Mutations in a nanobody designed against a metal-sulfur cluster biosynthetic enzyme

The target was a metal-sulfur cluster biosynthetic enzyme from Pseudomonadota.

Target sequence: MTTAPEPTGRGTLADSVRDSLRAVIDPELGENVVDLGLIYFVAVDDRSTAHVVMTTTTRGCPAVGYLKDGVERAACAVPGVAAAEVAVTYDPPWSPDMMSGPSGQRRPPAKPRFWRPW

Starting nanobody, numbered sequentially along the chain: QVQLVETGGGLVQPGGSLRLSCTASGFTFSYYFMNWVRQAPGKGLEWLSGIAPNGAFTYYADSVKGRFTISRDNAKNTLYLQMNSLQPDDTAVYFCAKQSGAEVTGYGDLEELDYWGQGTQVTVSS

The predicted pose of the binder on its target:
């Protein structure tokens, strides 16, 4: 079966960016931003710009600038990444349910009822 | 239960425009990257566009870049696709689809889409 065109987000490089963000530590909780569930989305576009959507554990967190800057630097340090754009959002609001445990999953359900590989 | 319902399809002349809507229910819409995908008659699925949970980043397949605009309104649980400069080979069933997982890396991979709408038919005919 021929799948859709190759993803433009360059998933392997985006995975490397996400992993690099584990070096960014939330100073209030002492855990990395990835394991805290503060990283909602990561992609790398066809110009090698990393895109990150992140949040903080509370709206109005005084460390938001520090965390945003840290995420930008960590993403840009990944070989193959030319630039980073980081957006902070509070929609959805963060909750403790978003923290990665050892498993970190939202398991995908079965494919849609009308899905056909062809 | 998770439900995605597309509306706004129809018959349009070449060069025309349509705006598709997809209303979501049964999950927290604002948590998820959302996608538009189409299937032309006799063809496979083609990923068209995606949008980050907060709307900050949008992505397009080369085939629609510059002509289609994805947007979302999280307060209304609704995803949109504005389609301009439509041509006969845009004729297809158009689906909205939810990205699986709240923690997402990458985009444009159809295998990562867990819930799909029923689709809405767009027909571009001279």

However plausible they seem, the structures and binding effects described here were computed, not measured.

1. According to the prediction, the G108L and D114L variant bound the target worse than the starting design. Both positions lay in the binder's CDR3, where Gly108 had grazed target Pro7 and Asp114 had brushed the target loop from Pro109 to Pro112. The variant could not be placed reliably on the target, and such faint original contacts did not reveal which leucine caused the loss.

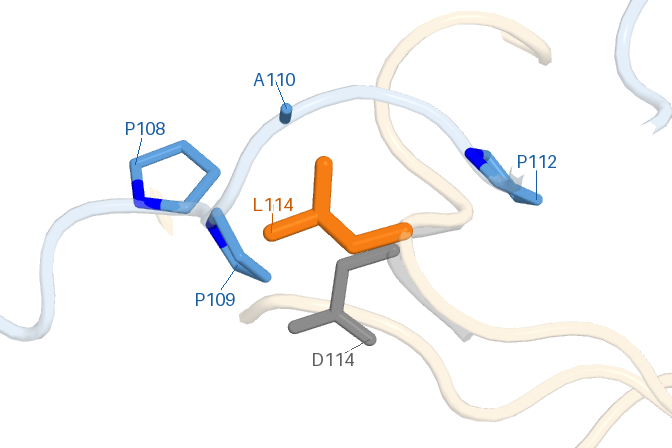
D114L near target Pro108, Pro109, Ala110 and Pro112, overlaid on the earlier pose, with the old side chain gray, the new one orange and target residues blue. Dashes in these pictures mark polar contacts in a single prediction; the text counts only contacts that most of the models share.

2. When the binder carried Y32N and V104T, its predicted affinity fell below that of the start. Tyr32 in CDR1 had made no lasting contact, whereas Val104 in CDR3 had rested against target Phe41 and shared a backbone hydrogen bond with target Val42. Threonine's hydroxyl may have suited that nonpolar contact poorly, but the new binding geometry was uncertain and Y32N could also have contributed.

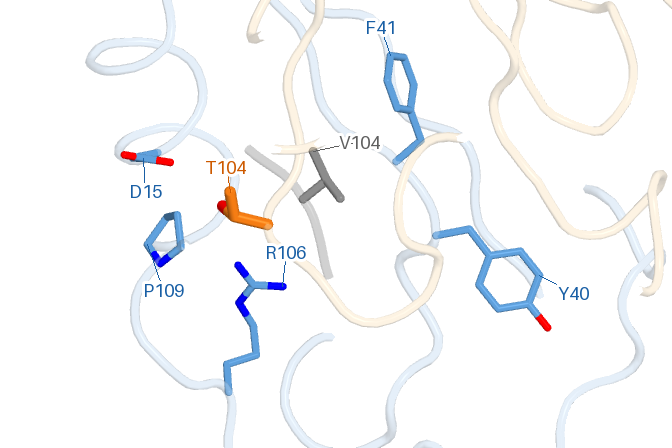
V104T with target Asp15, Tyr40, Phe41 and Arg106.

3. With Y107S, interaction with the target was predicted to be disfavoured relative to the start. Tyr107 in CDR3 had lain against target Thr8, Gly9 and Ala43 and hydrogen-bonded to the backbone of Thr8. No dependable complex emerged with serine. It kept a hydroxyl but lacked the ring, which suggested that tyrosine's reach and broad surface mattered here.

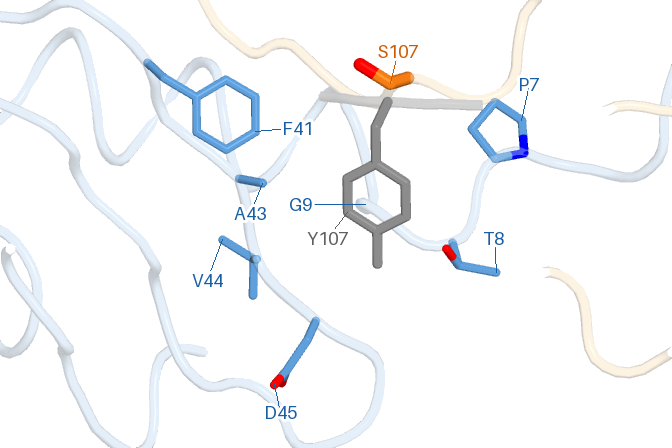
Y107S overlaid on the earlier pose, beside target Thr8, Gly9 and Ala43.

4. Against the starting design, F57E with Y59F was predicted to make a poorer binder. In CDR2, Phe57 had covered target strand residues His51, Val53, Glu85 and Ala87, while Tyr59 had touched target Phe41 and hydrogen-bonded to His51. The variant's placement was unclear. A negative charge near target Glu85, the loss of a ring and the loss of a hydroxyl were all plausible costs that this design could not separate.

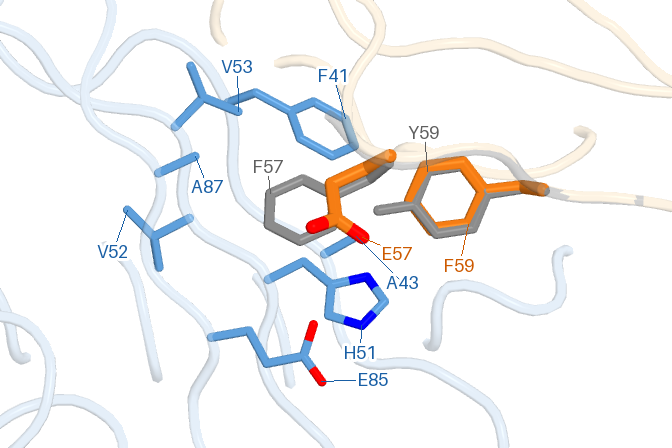
F57E and Y59F overlaid on the earlier pose, with target Phe41, His51, Val53 and Glu85.

5. The variant with Y31V and G108L was computed to bind worse than the start. Tyr31 in CDR1 had nestled against target Pro92, Met98 and Arg106, which a short valine would probably struggle to reach. However, the model gave no trustworthy arrangement, and G108L had also been part of the weaker design 1, so the loss could not be assigned to Y31V.

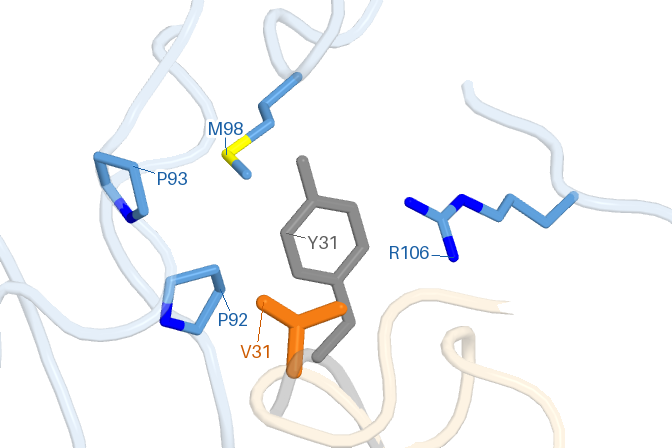
Y31V overlaid on the earlier pose, near target Pro92, Met98 and Arg106.

6. With F57I and G101Y in the binder, the expected affinity dropped, and the start remained the best design so far. Isoleucine kept position 57 hydrophobic but lacked the flat ring that had spread across the target's strands. Gly101 in CDR3 had no regular partner, though a tyrosine there might have disturbed the loop. Without a settled complex, either explanation remained possible.

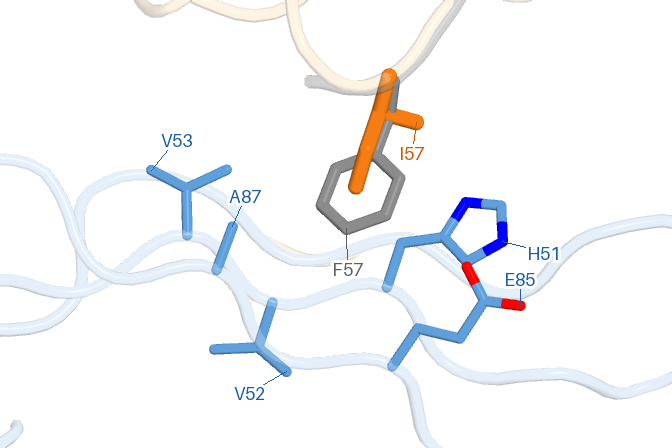
F57I overlaid on the earlier pose, against target His51, Val53, Glu85 and Ala87.

7. Under T28I and E103I, the modelled interaction was favoured over that of the start, and both mutations were carried forward. Position 28 in CDR1 made no stable contact before or after. In CDR3, Glu103 had formed a salt bridge with target Arg18, whereas Ile103 only skimmed target Arg18, Ile39 and Tyr40. The binder shifted, and its Tyr107 lost its packing against target Gly9. These contacts did not explain the gain.

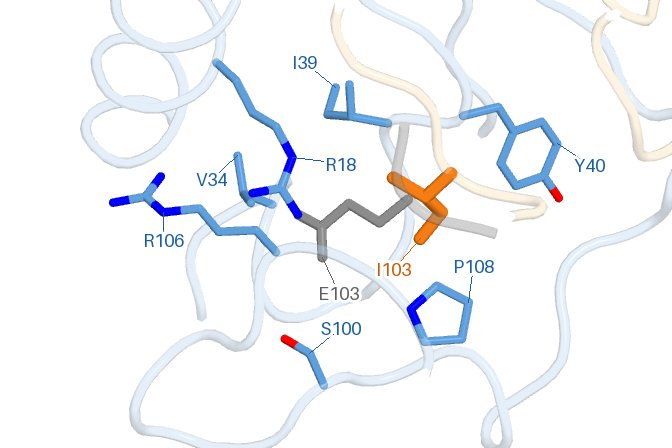
E103I with target Arg18, Ile39, Tyr40 and Arg106.

8. Compared with design 7, S100K and I103E were predicted to make a far better binder, which became the best design so far. Neither serine nor lysine at CDR3 position 100 held on to the target, and the restored Glu103 only brushed target Gln105. The binder moved again: Ile28 met target Pro92, Tyr31 met target Tyr40, and Thr105 lost its packing against target Asp15. The benefit may have come from this repositioning, but neither mutation could be credited alone.

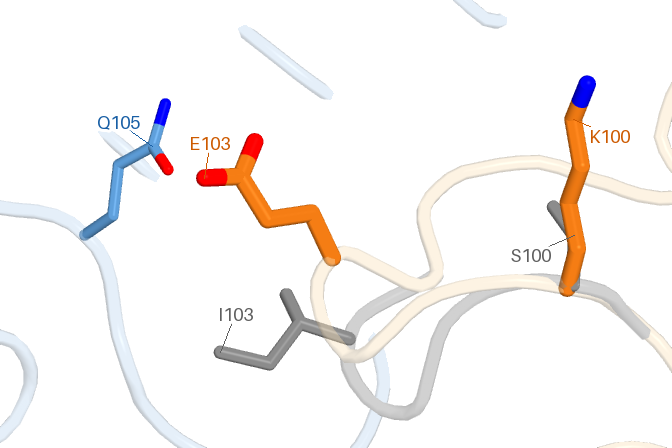
I103E and S100K with target Gln105, the old binder overlaid on the new pose.

9. According to the prediction, the G106S variant bound better than design 8, and the mutation was kept. Gly106 in CDR3 had shared a backbone hydrogen bond with target Val42, while Ser106 merely grazed target Gly11. As the binder shifted, its Glu103 gained a backbone bond to Val42, Val104 met target Ala14, and Phe57 reached target Phe41. Binder Thr105 gave up contacts with target Ala14, Asp15 and Arg18. Serine, being less flexible than glycine, may have favoured a different alignment of the loop along the target strand.

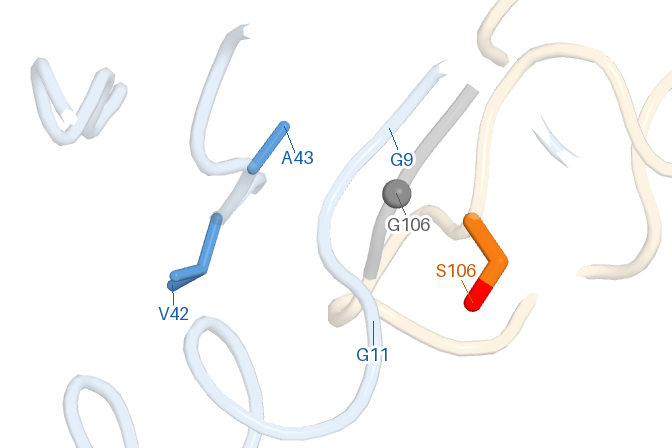
G106S with target Gly9, Gly11, Val42 and Ala43.

10. When the binder carried F33L and Y59I, its computed affinity fell far below that of design 9. Phe33 in CDR1 and Tyr59 in CDR2 had both leaned on target Phe41, and Tyr59 had also hydrogen-bonded to target His51. The variant found no convincing position. Both replacements were hydrophobic, so this patch probably needed more than that, perhaps ring shape or the hydrogen bond.

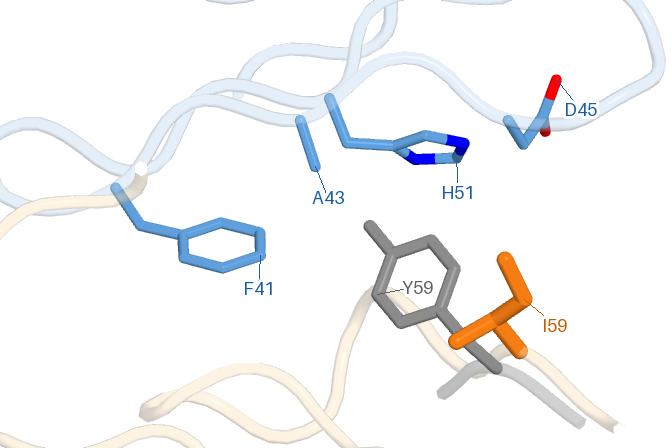
Y59I with target Phe41, Ala43, Asp45 and His51.

11. With D109G, interaction with the target was predicted to be less favourable than in design 9. Asp109 in CDR3 had rested against target Pro7, and glycine kept no steady contact. Removing the side chain may have cost that small patch of packing, or left the loop more mobile and costlier to order.

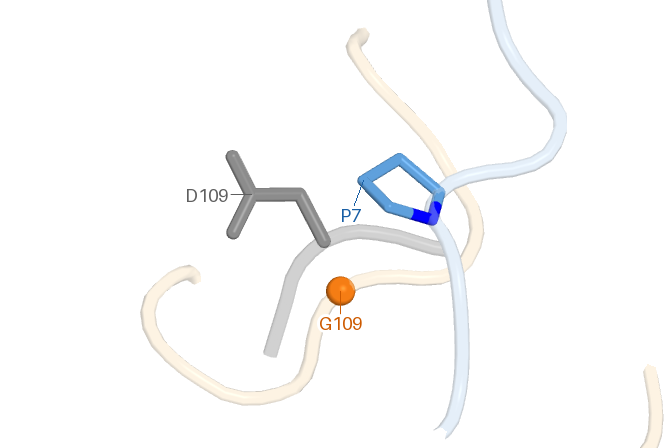
D109G beside target Pro7.

12. Against the best design so far, I28T was predicted to leave binding about the same, so Ile28 stayed. Isoleucine had touched target Pro109, and threonine touched both Pro92 and Pro109. Either branched side chain apparently suited these prolines, and the added contact brought no evident benefit.

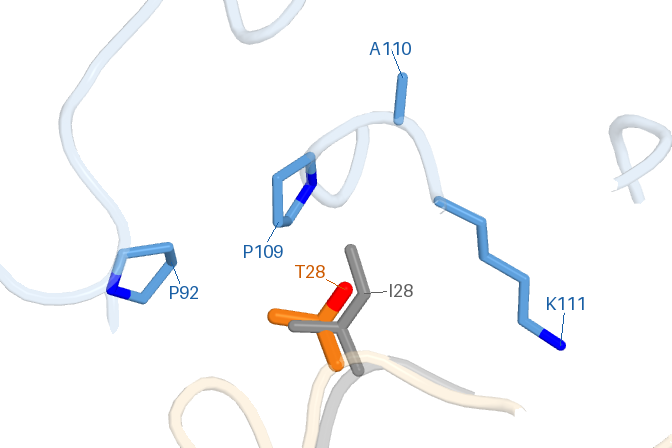
I28T with target Pro92, Pro109, Ala110 and Lys111.

13. The F33V and E103M variant was computed to bind far worse than design 9. In that design, binder Glu103 had formed salt bridges with target Arg18 and Arg106, besides its backbone bond to Val42. Methionine offered no charge to the arginines, and valine at position 33 offered less surface to target Phe41. Either could have mattered, and the variant's own contacts could not be established.

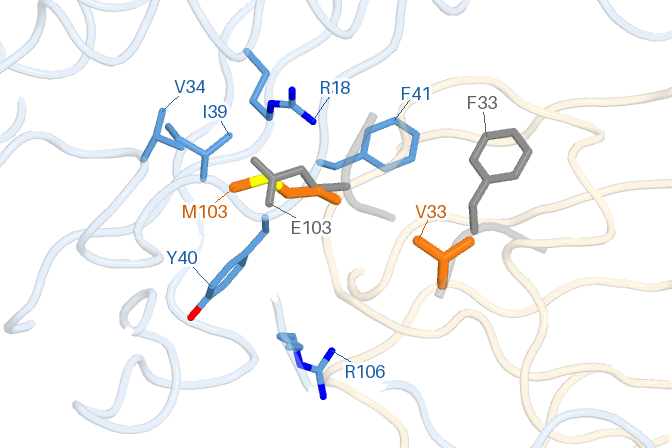
E103M and F33V with target Arg18, Tyr40, Phe41 and Arg106.

14. With A52N and E103T in the binder, the expected affinity fell steeply from that of design 9. Ala52 in CDR2 had sat against target Phe41, where the larger, polar asparagine may have fitted badly. Threonine at position 103 could not replace glutamate's salt bridges. No reliable complex was obtained, and the two effects remained entangled.

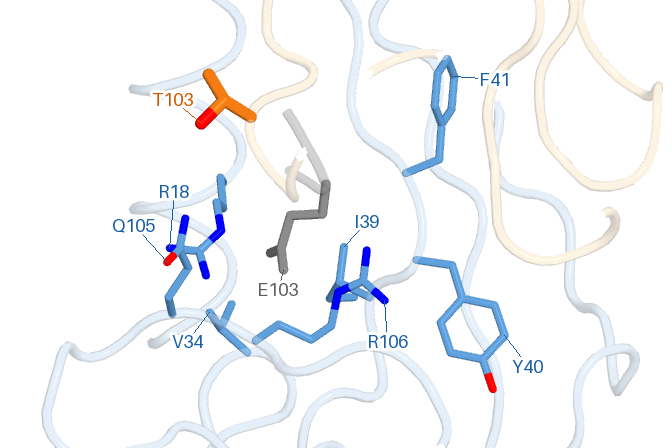
E103T overlaid on the earlier pose, near target Arg18, Tyr40 and Arg106.

15. Under V104I, the modelled interaction was disfavoured relative to design 9. Val104 had fitted against Ala14, Asp15 and Arg18 of a target helix, whereas Ile104 lay against target Phe41. Binder Glu103 and Thr105 both lost their backbone bonds to target Val42, and Thr105 also left Phe41, although Ile28 gained a contact with target Pro112. One extra carbon seemed enough to push CDR3 out of alignment with the strand.

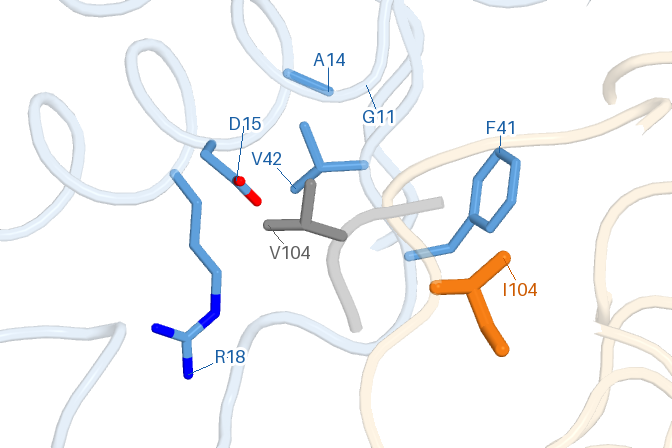
V104I with target Ala14, Asp15, Arg18, Phe41 and Val42.

16. Compared with design 9, F57L and Y107S were predicted to make a far poorer binder. Phe57 had spanned target Phe41, His51, Val53, Glu85 and Ala87. Tyr107 had made backbone bonds with target Thr8 and Gly9 and pressed against them, Ala43 and Asp45. The variant had no well-defined placement, plausibly because two separate patches each lost an aromatic ring.

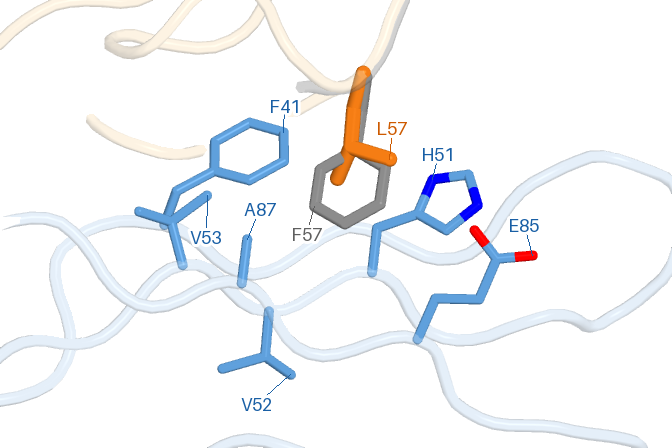
F57L overlaid on the earlier pose, with target Phe41, His51, Val53 and Ala87.

17. According to the prediction, the A52N and Y107S variant bound far worse than design 9. It put a polar group where Ala52 had met target Phe41 and removed the ring that had lain between the target's N-terminal loop and Ala43. Its binding geometry was unresolved. Y107S alone had hurt in design 3, but A52N was never tested alone, so its share was unknown.

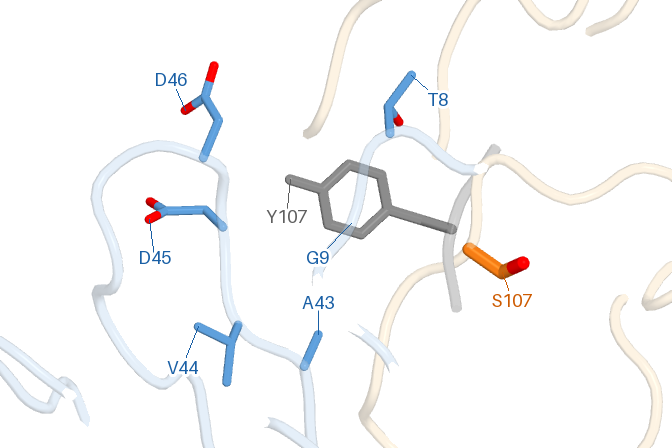
Y107S overlaid on the earlier pose, with target Thr8, Gly9, Ala43 and Asp45.

18. When the binder carried F57L alone, its predicted affinity fell far below that of design 9. Phenylalanine had covered a broad patch around target His51 and Val53, and with leucine no credible complex emerged. This isolated position 57 and suggested that hydrophobicity could not stand in for a flat ring, consistent with the designs containing F57E and F57I.

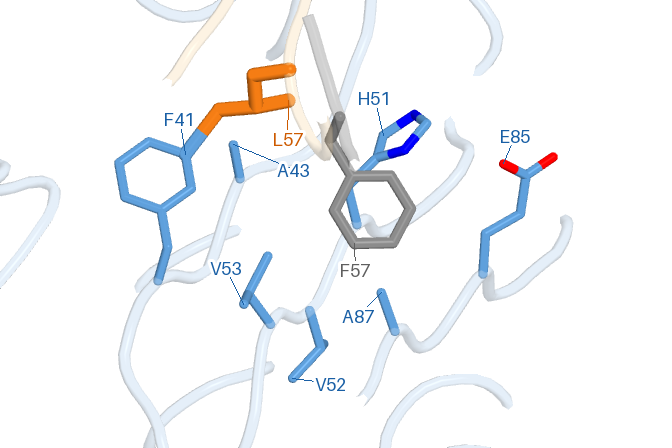
F57L with target Phe41, His51, Val53, Glu85 and Ala87.

Design 9 ranked best overall. It differed from the start by T28I, S100K and G106S, and was predicted to bind far better, with a confidently modelled interface.

Final sequence: QVQLVETGGGLVQPGGSLRLSCTASGFIFSYYFMNWVRQAPGKGLEWLSGIAPNGAFTYYADSVKGRFTISRDNAKNTLYLQMNSLQPDDTAVYFCAKQKGAEVTSYGDLEELDYWGQGTQVTVSS

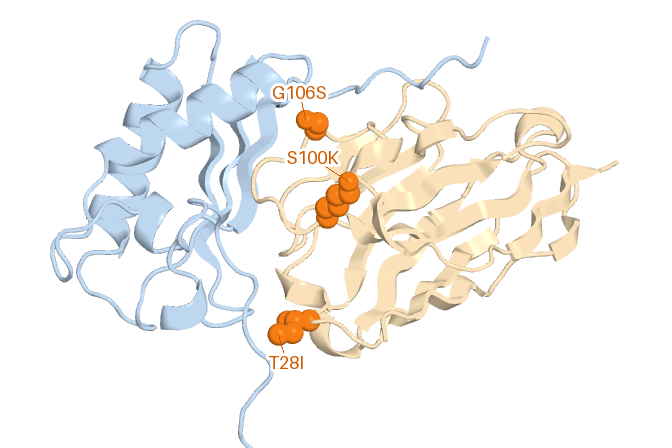
The whole final complex, with the target pale blue, the binder pale orange and the side chains that differ from the start as orange spheres.

The predictions favoured a binder that covered the target's strands around Phe41 and His51 with aromatic side chains. The clearest case was binder Phe57, where even leucine was very costly. Binder Phe33, Tyr59 and the small Ala52 shared this patch, while Tyr31 lay against target prolines and Arg106, although these four were changed only alongside other mutations.

In CDR3, the predictions favoured a loop whose backbone paired with target Val42 through Glu103 and Thr105. That arrangement came with serine at 106 and a compact valine at 104 against the target helix. Tyrosine at 107 and aspartate at 109 were preferred beside the target's N-terminal loop. Glu103 placed a negative charge between target Arg18 and Arg106, though its contribution, like that of Lys100, was never isolated, and one improved design had isoleucine at 103. Position 28 accepted isoleucine or threonine. The changes to avoid, by these predictions, were replacing the interface rings with smaller or aliphatic side chains, enlarging Val104 and stripping the side chain from position 109.